# Covering a Strand-and-Loop Face: Lecture Notes on a Minibinder for an Integron Protein

The surface covered here is a mixed one. Its strands offer small and nonpolar residues, chiefly G41, A42, V79, A82, L89, I128, V129 and A130. The loops beside them add acidic E36 and D38 at one end, and D85, G86, T87 and L123 at another. A binder therefore meets greasy patches bordered by charge and exposed backbone.

The target is an integron protein from Lysobacter, and the sequence shown may be only one of its domains. All structures and outcomes in these notes are a prediction model's judgement of the interface; nothing was measured at the bench.

Target sequence: MASKIATWMAVVALSTLPSLLPAQSRRSVSVGGSVEADACGAVGKVKGLKARGALAVRSGPGRTFASVDELRNGQVVYVCDASKDGTWLGVVYARGNENGGVTSPIAKKQPYSGNCKQGWVHLGWVEIVAG

The binder is a three-helix minibinder. Helix 1 laid F9 and L13 against target I128, while helix 2 placed F43 and F46 over target A42 and its neighbours. R42 paired with target D38, and L54 rested on target G86. Helix 3 made no listed contact.

Starting binder sequence: NSDEEIIKFLKKLLKKAKKMAAAAAAAGDGDAARRLRRRFRRFRRFLLSLFNKLIDNYPPISDEIEKLKKELLEIEDDD

Predicted structure:
């Protein structure tokens, strides 16, 4: 009687799994959407930082987005957008007194494409000072 | 980012909106009053969008935010 010899071969398949997490891409600040109203709905001022503290301006709405600039207490920003969860404000701002073209109407809601800076800041560090 | 911080932020915004509406009402019916009402409507539209986002994303405080939103909508707008 011949006995069967069982040969067990383990096949290891190397596969690349797709990422289960969404990529943290840059998010432009949206402005406009009315022919009657200024392109941004509010003016804010940075507040509440420690004396030498700085507020990160991020490339998108969240702490996982890269910091691309810093603001300090008293700096003025135009508040134009908000994240889906509502806690990140999309802002347009300048180093000087420029308004970035957002104090006049822009009829179509669109990504900000002017010469001022833009980015996202957490609402906890912003006081809204004008509509 | 605490629920209390969100509510405090929204209450300050609502107070600002009430002051803007009062200023527009006090300015009468001329061109200055029309400008103030347009600024108020812009600000209210921004606030409504923000309130709705927070309601959708913060269930434990959504009822309190809805109350604040109702106060915002009750501010008279003559246009």
């Amino acid at each position: 009687m011949a006995s069967k010899i069982a040969t067990w071969m383990a096949v290891v398949a190397l596969s690349t799994l797709p990422s289960l997490l969404p990529a943290q891409s840059r998010r432009s600040v949206s402005v406009g959407g009315s022919v009657e109203a200024d392109a941004c709905g509010a003016v804010g001022k940075v507040k509440g930082l420690k004396a030498r503290g700085a507020l990160a301006v991020r490339s998108g709405p969240g702490r996982t987005f890269a910091s691309v600039d810093e603001l300090r207490n008293g700096q003025v920003v135009y508040v134009c957008d908000a994240s889906k969860d509502g806690t990140w404000l999309g802002v347009v701002y300048a180093r000087g007194n420029e308004n970035g073209g957002v104090t006049s109407p822009i009829a179509k809601k669109q990504p900000y494409s002017g010469n001022c800076k833009q980015g996202w800041v957490h609402l906890g560090w912003v006081e809204i000072v004008a509509g | 980012n605490s629920d209390e911080e969100i509510i405090k932020f929204l209450k300050k915004l609502l107070k600002k909106a009430k002051k803007m509406a009062a200023a527009a009402a006090a300015a009468g019916d001329g061109d200055a009053a029309r400008r103030l009402r347009r600024r108020f409507r812009r600000f209210r539209r921004f606030l409504l969008s923000l309130f709705n986002k927070l309601i959708d994303n913060y269930p434990p405080i959504s009822d309190e935010i809805e109350k604040l939103k109702k106060e915002l909508l009750e501010i008279e707008d003559d246009d």

Each trial altered the best design so far, called the baseline. Before reading past the replacement, try to predict its effect.

## Trial 1: K16V

K16, on helix 1 of the binder, packed against target V129 and hydrogen-bonded to its backbone. The replacement exchanged a long charged side chain for a short nonpolar one.

The modelled interface improved, and K16V entered the baseline. V16 now rested on target A130, and nearby K12 gained a salt bridge with target E127, although R42 lost its salt bridge with target D38. The likely reason is that valine suits the nonpolar V129 and A130 better than a charged lysine does.

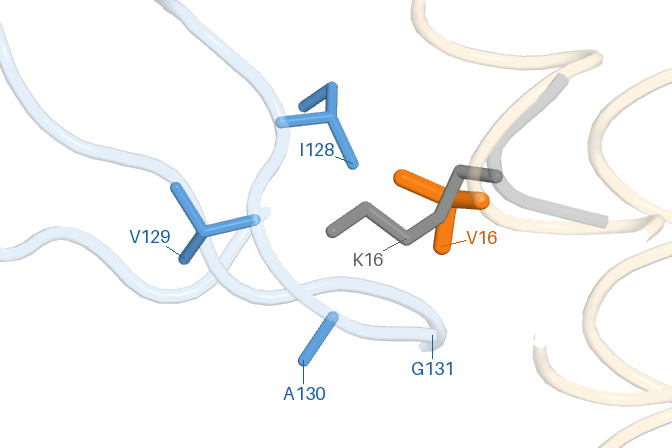
Close-up of K16V near target I128, V129, A130 and G131, with the old side chain in gray, the new one in orange and the target's residues in blue. Only one of the repeated predictions is pictured each time, with dashes for its possible hydrogen bonds; the text counts only contacts that most of the models share.

## Trial 2: S2L + L50I

S2, near the start of helix 1, had no steady target contact. L50, on helix 2, packed against target G86. Both replacements were nonpolar, the second changing only the side chain's shape.

Again the modelled interface improved, and both replacements were kept. L2 made light contact with target T87 and H122, and I50 lightly met target A82 and G86. Binder F46 also gained contact with target A42 and C80. Extra nonpolar contact may explain the gain, but the pair cannot be separated.

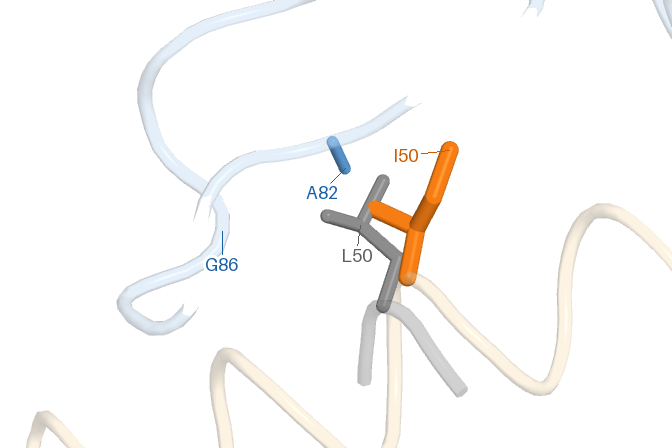
Close-up of L50I near target A82 and G86.

## Trial 3: L54K

L54 sits toward the end of helix 2, where it packed against target G86. This replacement put a flexible, positively charged side chain in place of a nonpolar one.

The modelled interface deteriorated sharply, and the baseline stood. The model could not settle on a placement for the variant, so there are no new contacts to interpret. Lysine's charge was probably a poor exchange for leucine's nonpolar surface, even with acidic D85 nearby on the target.

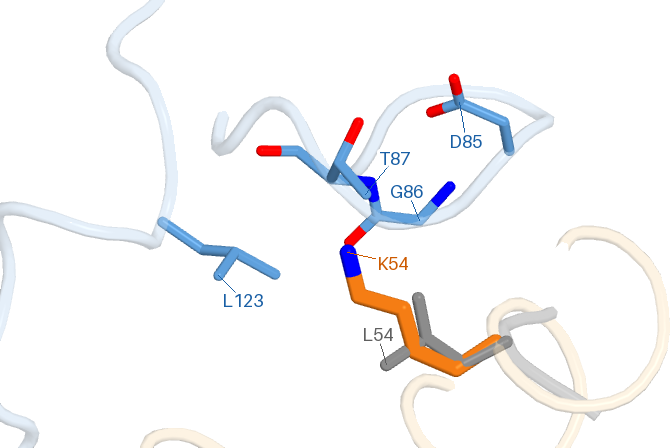
Close-up of L54K, laid onto the earlier design's pose, near target D85, G86, T87 and L123.

## Trial 4: D56E + E66K

D56 lies on helix 2 and E66 on helix 3, neither in steady contact with the target. The first replacement kept the negative charge; the second reversed it.

The modelled interface was essentially unchanged, and the baseline was retained. E56 and K66 also made no steady contact with the target. That fits positions facing away from the interface, where even a reversed charge had little to act on.

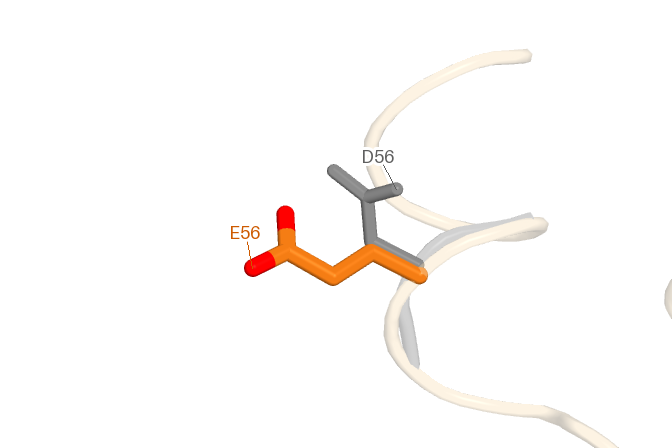
Close-up of D56E, with no target residue close enough to be drawn.

## Trial 5: L2F + V16L + R39K + L54I

Four binder positions changed together. L2 lightly touched target T87 and H122, V16 packed against target V129 and A130, R39 hydrogen-bonded to the backbone of target G131, and L54 packed against target G86.

A large deterioration of the modelled interface followed, so none of the four was carried forward. F2 reached target D85 and T87, and I54 met D85 and G86, but L16 kept only A130 and K39 had no steady contact. Losing the R39 hydrogen bond may have contributed; the trial cannot apportion blame.

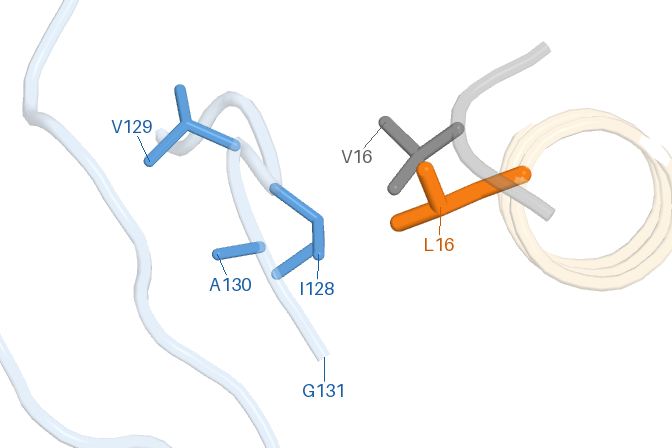
Close-up of V16L near target I128, V129, A130 and G131.

## Trial 6: R42W + F46L

Both positions are on helix 2. R42 packed against target E36 and A37, while F46 covered target G41, A42, V79 and C80. The replacements removed a positive charge at one position and an aromatic ring at the other.

The result was a much poorer modelled interface, and the baseline did not move. With no reliable placement predicted, the fate of the individual contacts is unknown. Tryptophan cannot offer a positive charge to the acidic residues at this edge of the target, which may be part of the cause.

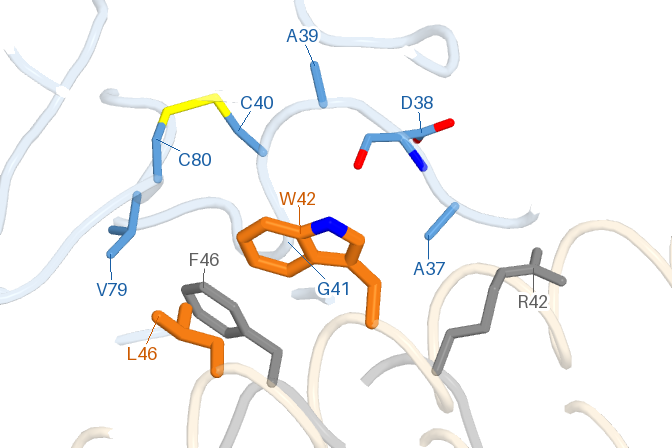
Close-up of R42W and F46L near target A37, D38, A39, C40, G41, V79 and C80.

## Trial 7: K8R + K12S + S62A + E76P

On helix 1, K8 had no steady contact and K12 packed against target E127. S62, on helix 3, and E76, in the tail, were both away from the target.

The modelled interface improved, and all four replacements joined the baseline. S12 still met target E127 and now hydrogen-bonded to the backbone of target I128. R8 lightly touched target G124, which E5 also reached, while A62 and P76 remained without contact. Removing K12's positive charge from the vicinity of target K47 may have helped, though the trial does not isolate it.

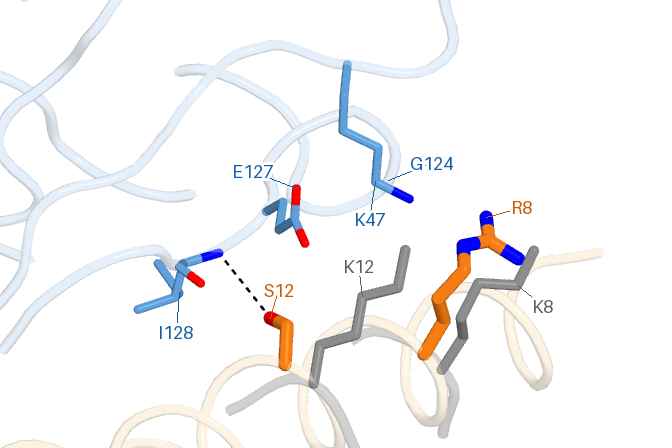
Close-up of K12S and K8R near target K47, G124, E127 and I128.

## Trial 8: F43Y + N57D

F43, on helix 2, packed against target G131. N57, at the far end of that helix, hydrogen-bonded to the backbone of target K84 and packed against D85. One replacement added a hydroxyl group, the other a negative charge.

The modelled interface worsened greatly, leaving the baseline in place. Y43 actually touched more of the target, reaching G41 and A42 as well as G131, but D57 kept only packing against K84. The whole binder shifted, and S12 lost its hydrogen bond to target I128. A negative charge placed near target D85 may have been unfavorable, but the shift blurs any single cause.

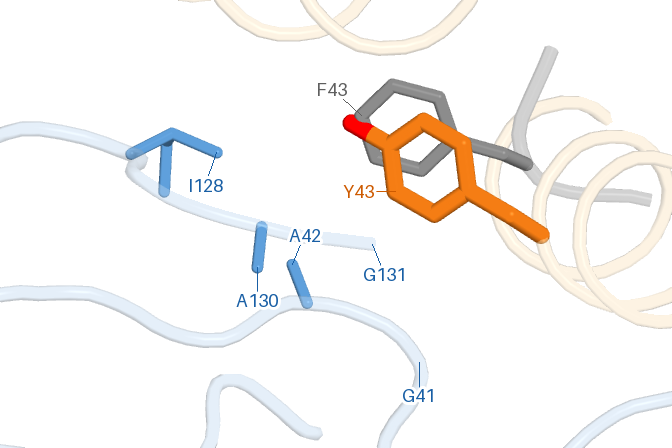
Close-up of F43Y near target G41, A42, I128, A130 and G131.

## Trial 9: E5D + R39K + F43H + L54Q

E5 packed against target G124. R39 formed a salt bridge with target D38 and hydrogen-bonded to the backbone of G131. F43 packed against target G131, and L54 against target G86.

This time the modelled interface deteriorated, and the baseline was unchanged. D5 held its contact, and K39 kept the salt bridge but not the hydrogen bond. H43 and Q54 gained hydrogen bonds to the backbones of target G41 and G86. These apparently did not repay the cost of the set, perhaps because two nonpolar side chains had become polar.

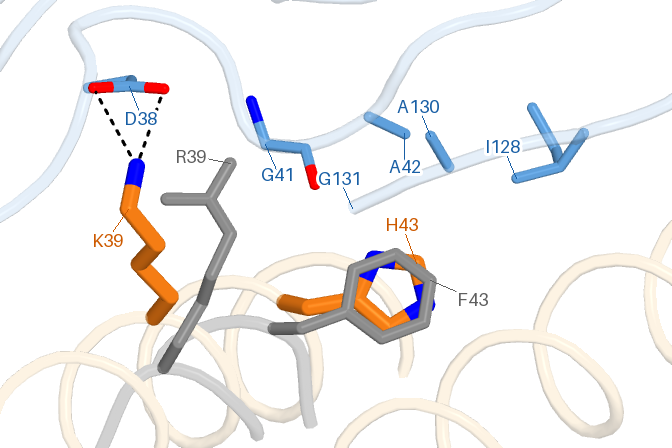
Close-up of F43H and R39K near target D38, G41, A42, I128, A130 and G131.

## Trial 10: I6V + R39Q

I6, on helix 1, packed against target T87 and L123. R39 held target D38 by a salt bridge and the G131 backbone by a hydrogen bond. The replacements shortened the first side chain and neutralized the second.

The modelled interface fell off steeply, and the baseline remained. V6 kept only a light touch on target L123, and Q39 made no steady contact. Glutamine has no charge with which to answer target D38, a plausible contributor, but the smaller V6 changed at the same time.

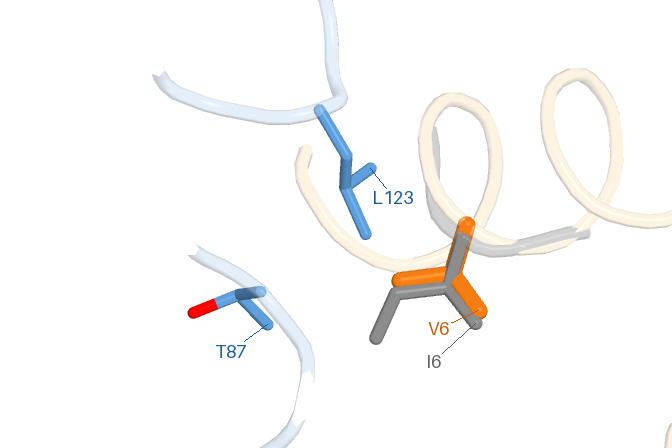
Close-up of I6V near target T87 and L123.

## Trial 11: L13A + S49E

L13, on helix 1, packed against target I128. S49, on helix 2, had no steady contact. One replacement greatly reduced side-chain size, and the other introduced a negative charge.

An improved modelled interface resulted, and both replacements entered the baseline. A13 still packed against target I128, E49 touched nothing, and F43 gained target A42 and I128. The smaller alanine may have left F43 more room at I128, although the effect of S49E was not tested alone.

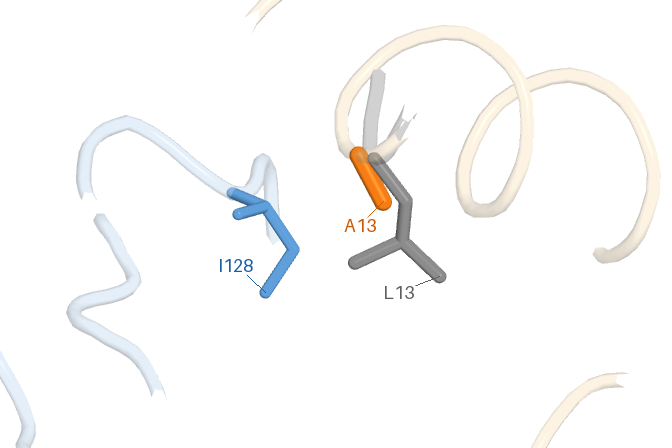
Close-up of L13A near target I128.

## Trial 12: F46W + L54S

F46 packed against target G41, A42, V79 and C80. L54 now covered target G86 and L123. The replacements enlarged one aromatic side chain and reduced a nonpolar one to a small polar group.

The modelled interface became worse, so the baseline held. W46 kept target G41, A42 and V79 but lost C80, while S54 had no steady contact. Serine is probably too small and polar to replace leucine here; whether tryptophan also did harm remains open.

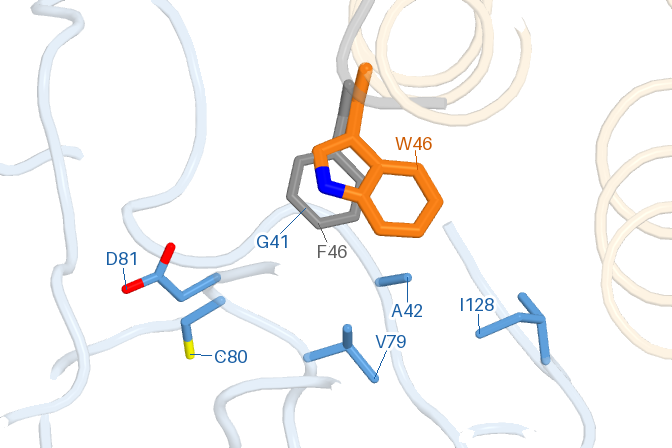
Close-up of F46W near target G41, A42, V79, C80, D81 and I128.

## Trial 13: A13M + F43H

A13 packed against target I128, and F43 covered target A42, I128 and G131. This pair put a larger side chain on helix 1 and a more polar ring on helix 2.

Once more the modelled interface deteriorated, and neither replacement was kept. M13 stayed on target I128. H43 hydrogen-bonded to the backbone of target G41 and retained G131, but lost A42 and I128. Histidine's polarity may suit those nonpolar neighbours poorly, though M13 could share the cost.

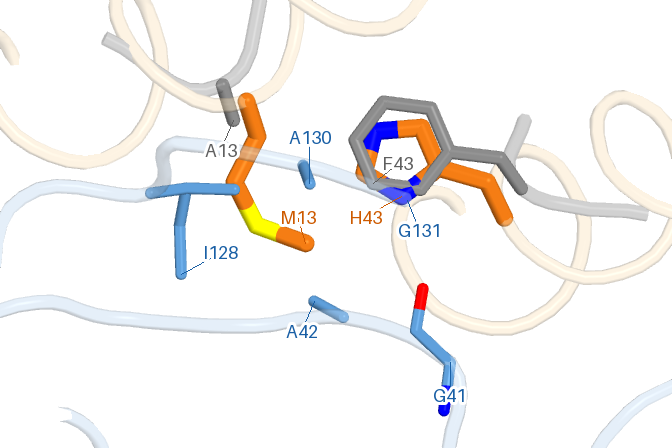
Close-up of F43H and A13M near target G41, A42, I128, A130 and G131.

## Trial 14: F43I + F46M

Both helix 2 phenylalanines changed at once: F43, against target A42, I128 and G131, and F46, against target G41, A42, V79 and C80. The replacements were nonpolar but lacked a ring.

The modelled interface suffered a large decline, and the baseline stayed put. I43 touched only target A42, and M46 lost C80. Greasiness alone evidently did not preserve the pair's contribution; the missing aromatic surface is a likely reason.

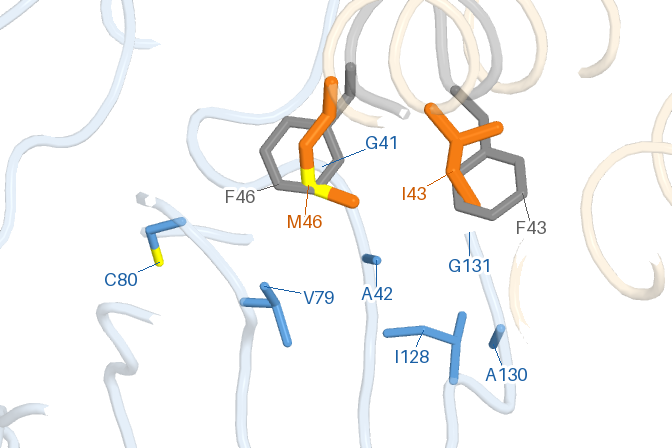
Close-up of F46M and F43I near target G41, A42, V79, C80, I128, A130 and G131.

## Trial 15: S12M + L54H

S12 packed against target E127 and hydrogen-bonded to the backbone of I128. L54 packed against target G86 and L123. Here a small polar side chain became a longer nonpolar one, and leucine became a polar ring.

The modelled interface was poorer, and the baseline survived. M12 kept target E127 but lost the hydrogen bond. H54 gained one to the backbone of target G86, yet lost L123. The loss of nonpolar contact at L123 may have mattered, but the two changes remain entangled.

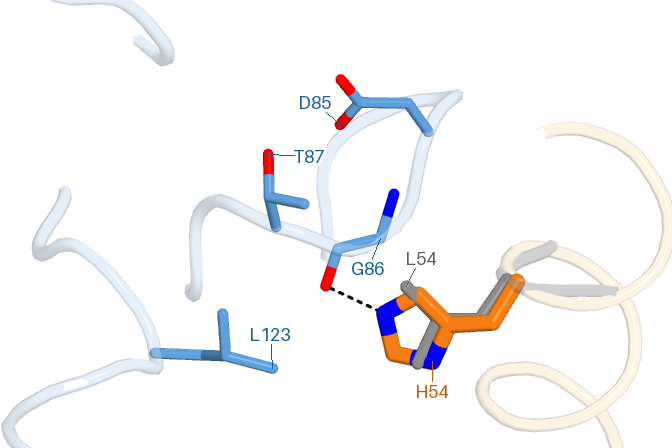
Close-up of L54H near target D85, G86, T87 and L123.

## Trial 16: L2W + V16F

L2 lightly touched target T87 and H122, while V16 packed against target I128, V129 and A130. Both helix 1 positions received large aromatic side chains.

The modelled interface deteriorated, and the baseline was left as it was. W2 packed more firmly against target H122. F16 held V129 and A130 and gained G131, but lost I128, while M20 lost its own contact with G131. Phenylalanine's bulk may have displaced M20, though W2 could also have contributed.

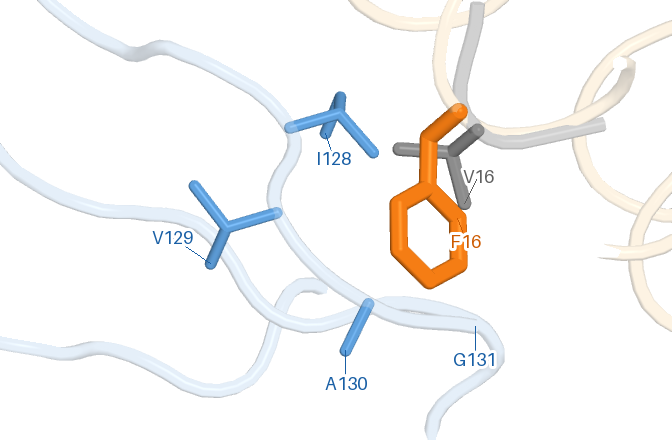
Close-up of V16F near target I128, V129, A130 and G131.

## Trial 17: F43P

F43 was replaced alone, so this trial isolates the position. The phenylalanine packed against target A42, I128 and G131 from within helix 2.

The modelled interface worsened, and F43 stayed in the baseline. P43 met target G41 and G131 but lost A42 and I128. Elsewhere, R39 lost its hydrogen bond to the G131 backbone, and I6 lost target T87. Proline generally fits poorly within a helix, which may explain why the effects spread.

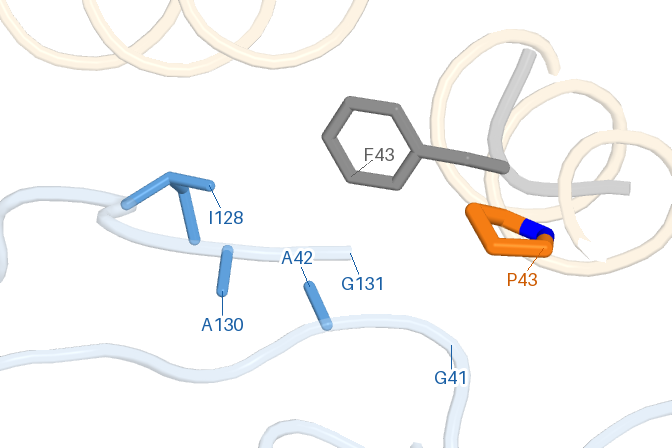
Close-up of F43P near target G41, A42, I128, A130 and G131.

## Trial 18: F46T

This was another single replacement. F46 packed against target G41, A42, V79 and C80, and threonine offered a much smaller, partly polar side chain.

The modelled interface deteriorated, and F46 was retained. T46 had only a slight contact with target G41. Threonine is probably too small to cover the nonpolar patch that phenylalanine had filled.

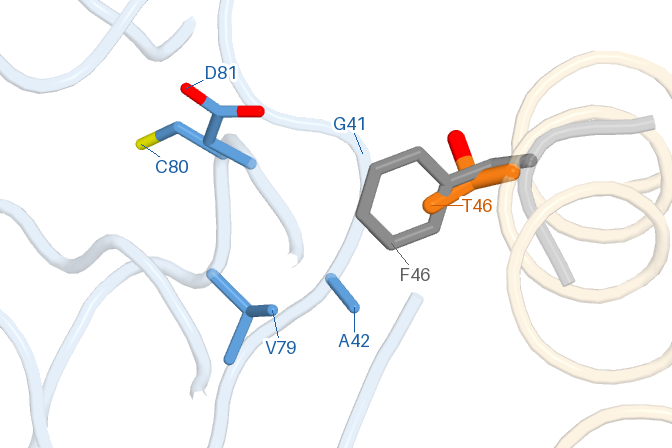
Close-up of F46T near target G41, A42, V79, C80 and D81.

## Trial 19: K53L

K53, on helix 2, hydrogen-bonded to the backbones of target A82 and S83 and packed against G86. Leucine could keep the packing but not the side-chain hydrogen bonds.

The modelled interface held level, so the baseline was not replaced. L53 still packed against target G86. The contacts do not show why losing the hydrogen bonds cost so little; added nonpolar character may have compensated.

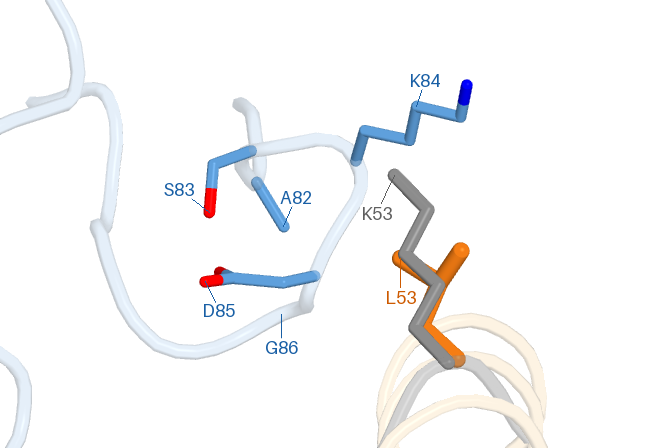
Close-up of K53L near target A82, S83, K84, D85 and G86.

## The Final Design

The best design overall was the one produced in trial 11. Its modelled interface was far better than that of the starting design, and the model placed it with confidence.

Final binder sequence: NLDEEIIRFLKSALKVAKKMAAAAAAAGDGDAARRLRRRFRRFRRFLLEIFNKLIDNYPPIADEIEKLKKELLEIPDDD

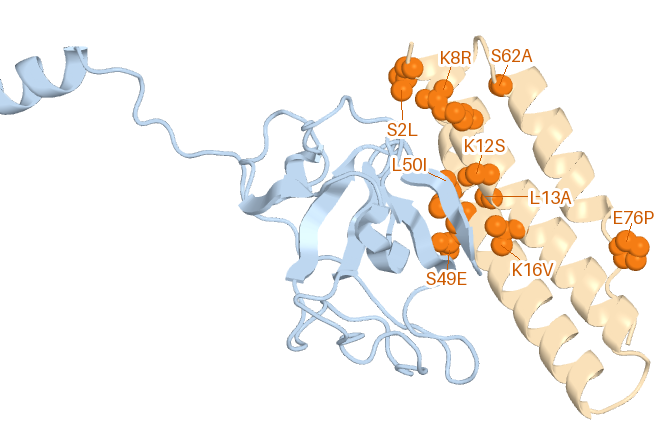
The whole final complex, with the target in pale blue, the binder in pale orange and the side chains that differ from the start as orange spheres.

## What This Target Wants from a Binder

The predictions favor two aromatic anchors on helix 2. F43 served target A42, I128 and G131, and F46 served G41, A42, V79 and C80. Proline at 43 and threonine at 46 each did harm alone. Tyrosine, histidine and isoleucine at 43, and leucine, tryptophan and methionine at 46, appeared only in losing combinations, so their separate costs are uncertain.

Position 54 favored leucine, against target G86 and L123. Lysine alone was strongly unfavorable there. Isoleucine, glutamine, serine and histidine also failed, but always with partners.

Along helix 1, the predictions favor a modest nonpolar side chain at 16, where valine beat lysine; leucine and phenylalanine fared poorly in company. Alanine at 13 and serine at 12 arrived in winning groups, and methionine at either position in losing ones. This suggests, without proving, that small side chains suit the area around target E127 and I128.

At the acidic edge, arginine is the favored choice at 39 and 42, facing target E36 and D38. Every replacement tried there lost, though never alone. Position 53 was more tolerant, accepting lysine or leucine equally.

The chief things to avoid are a charge at 54, lost aromatic surface at 43 and 46, and the assumption that a new hydrogen bond will repay lost nonpolar contact. Positions without target contact, such as 56 and 66, offered little leverage in these predictions.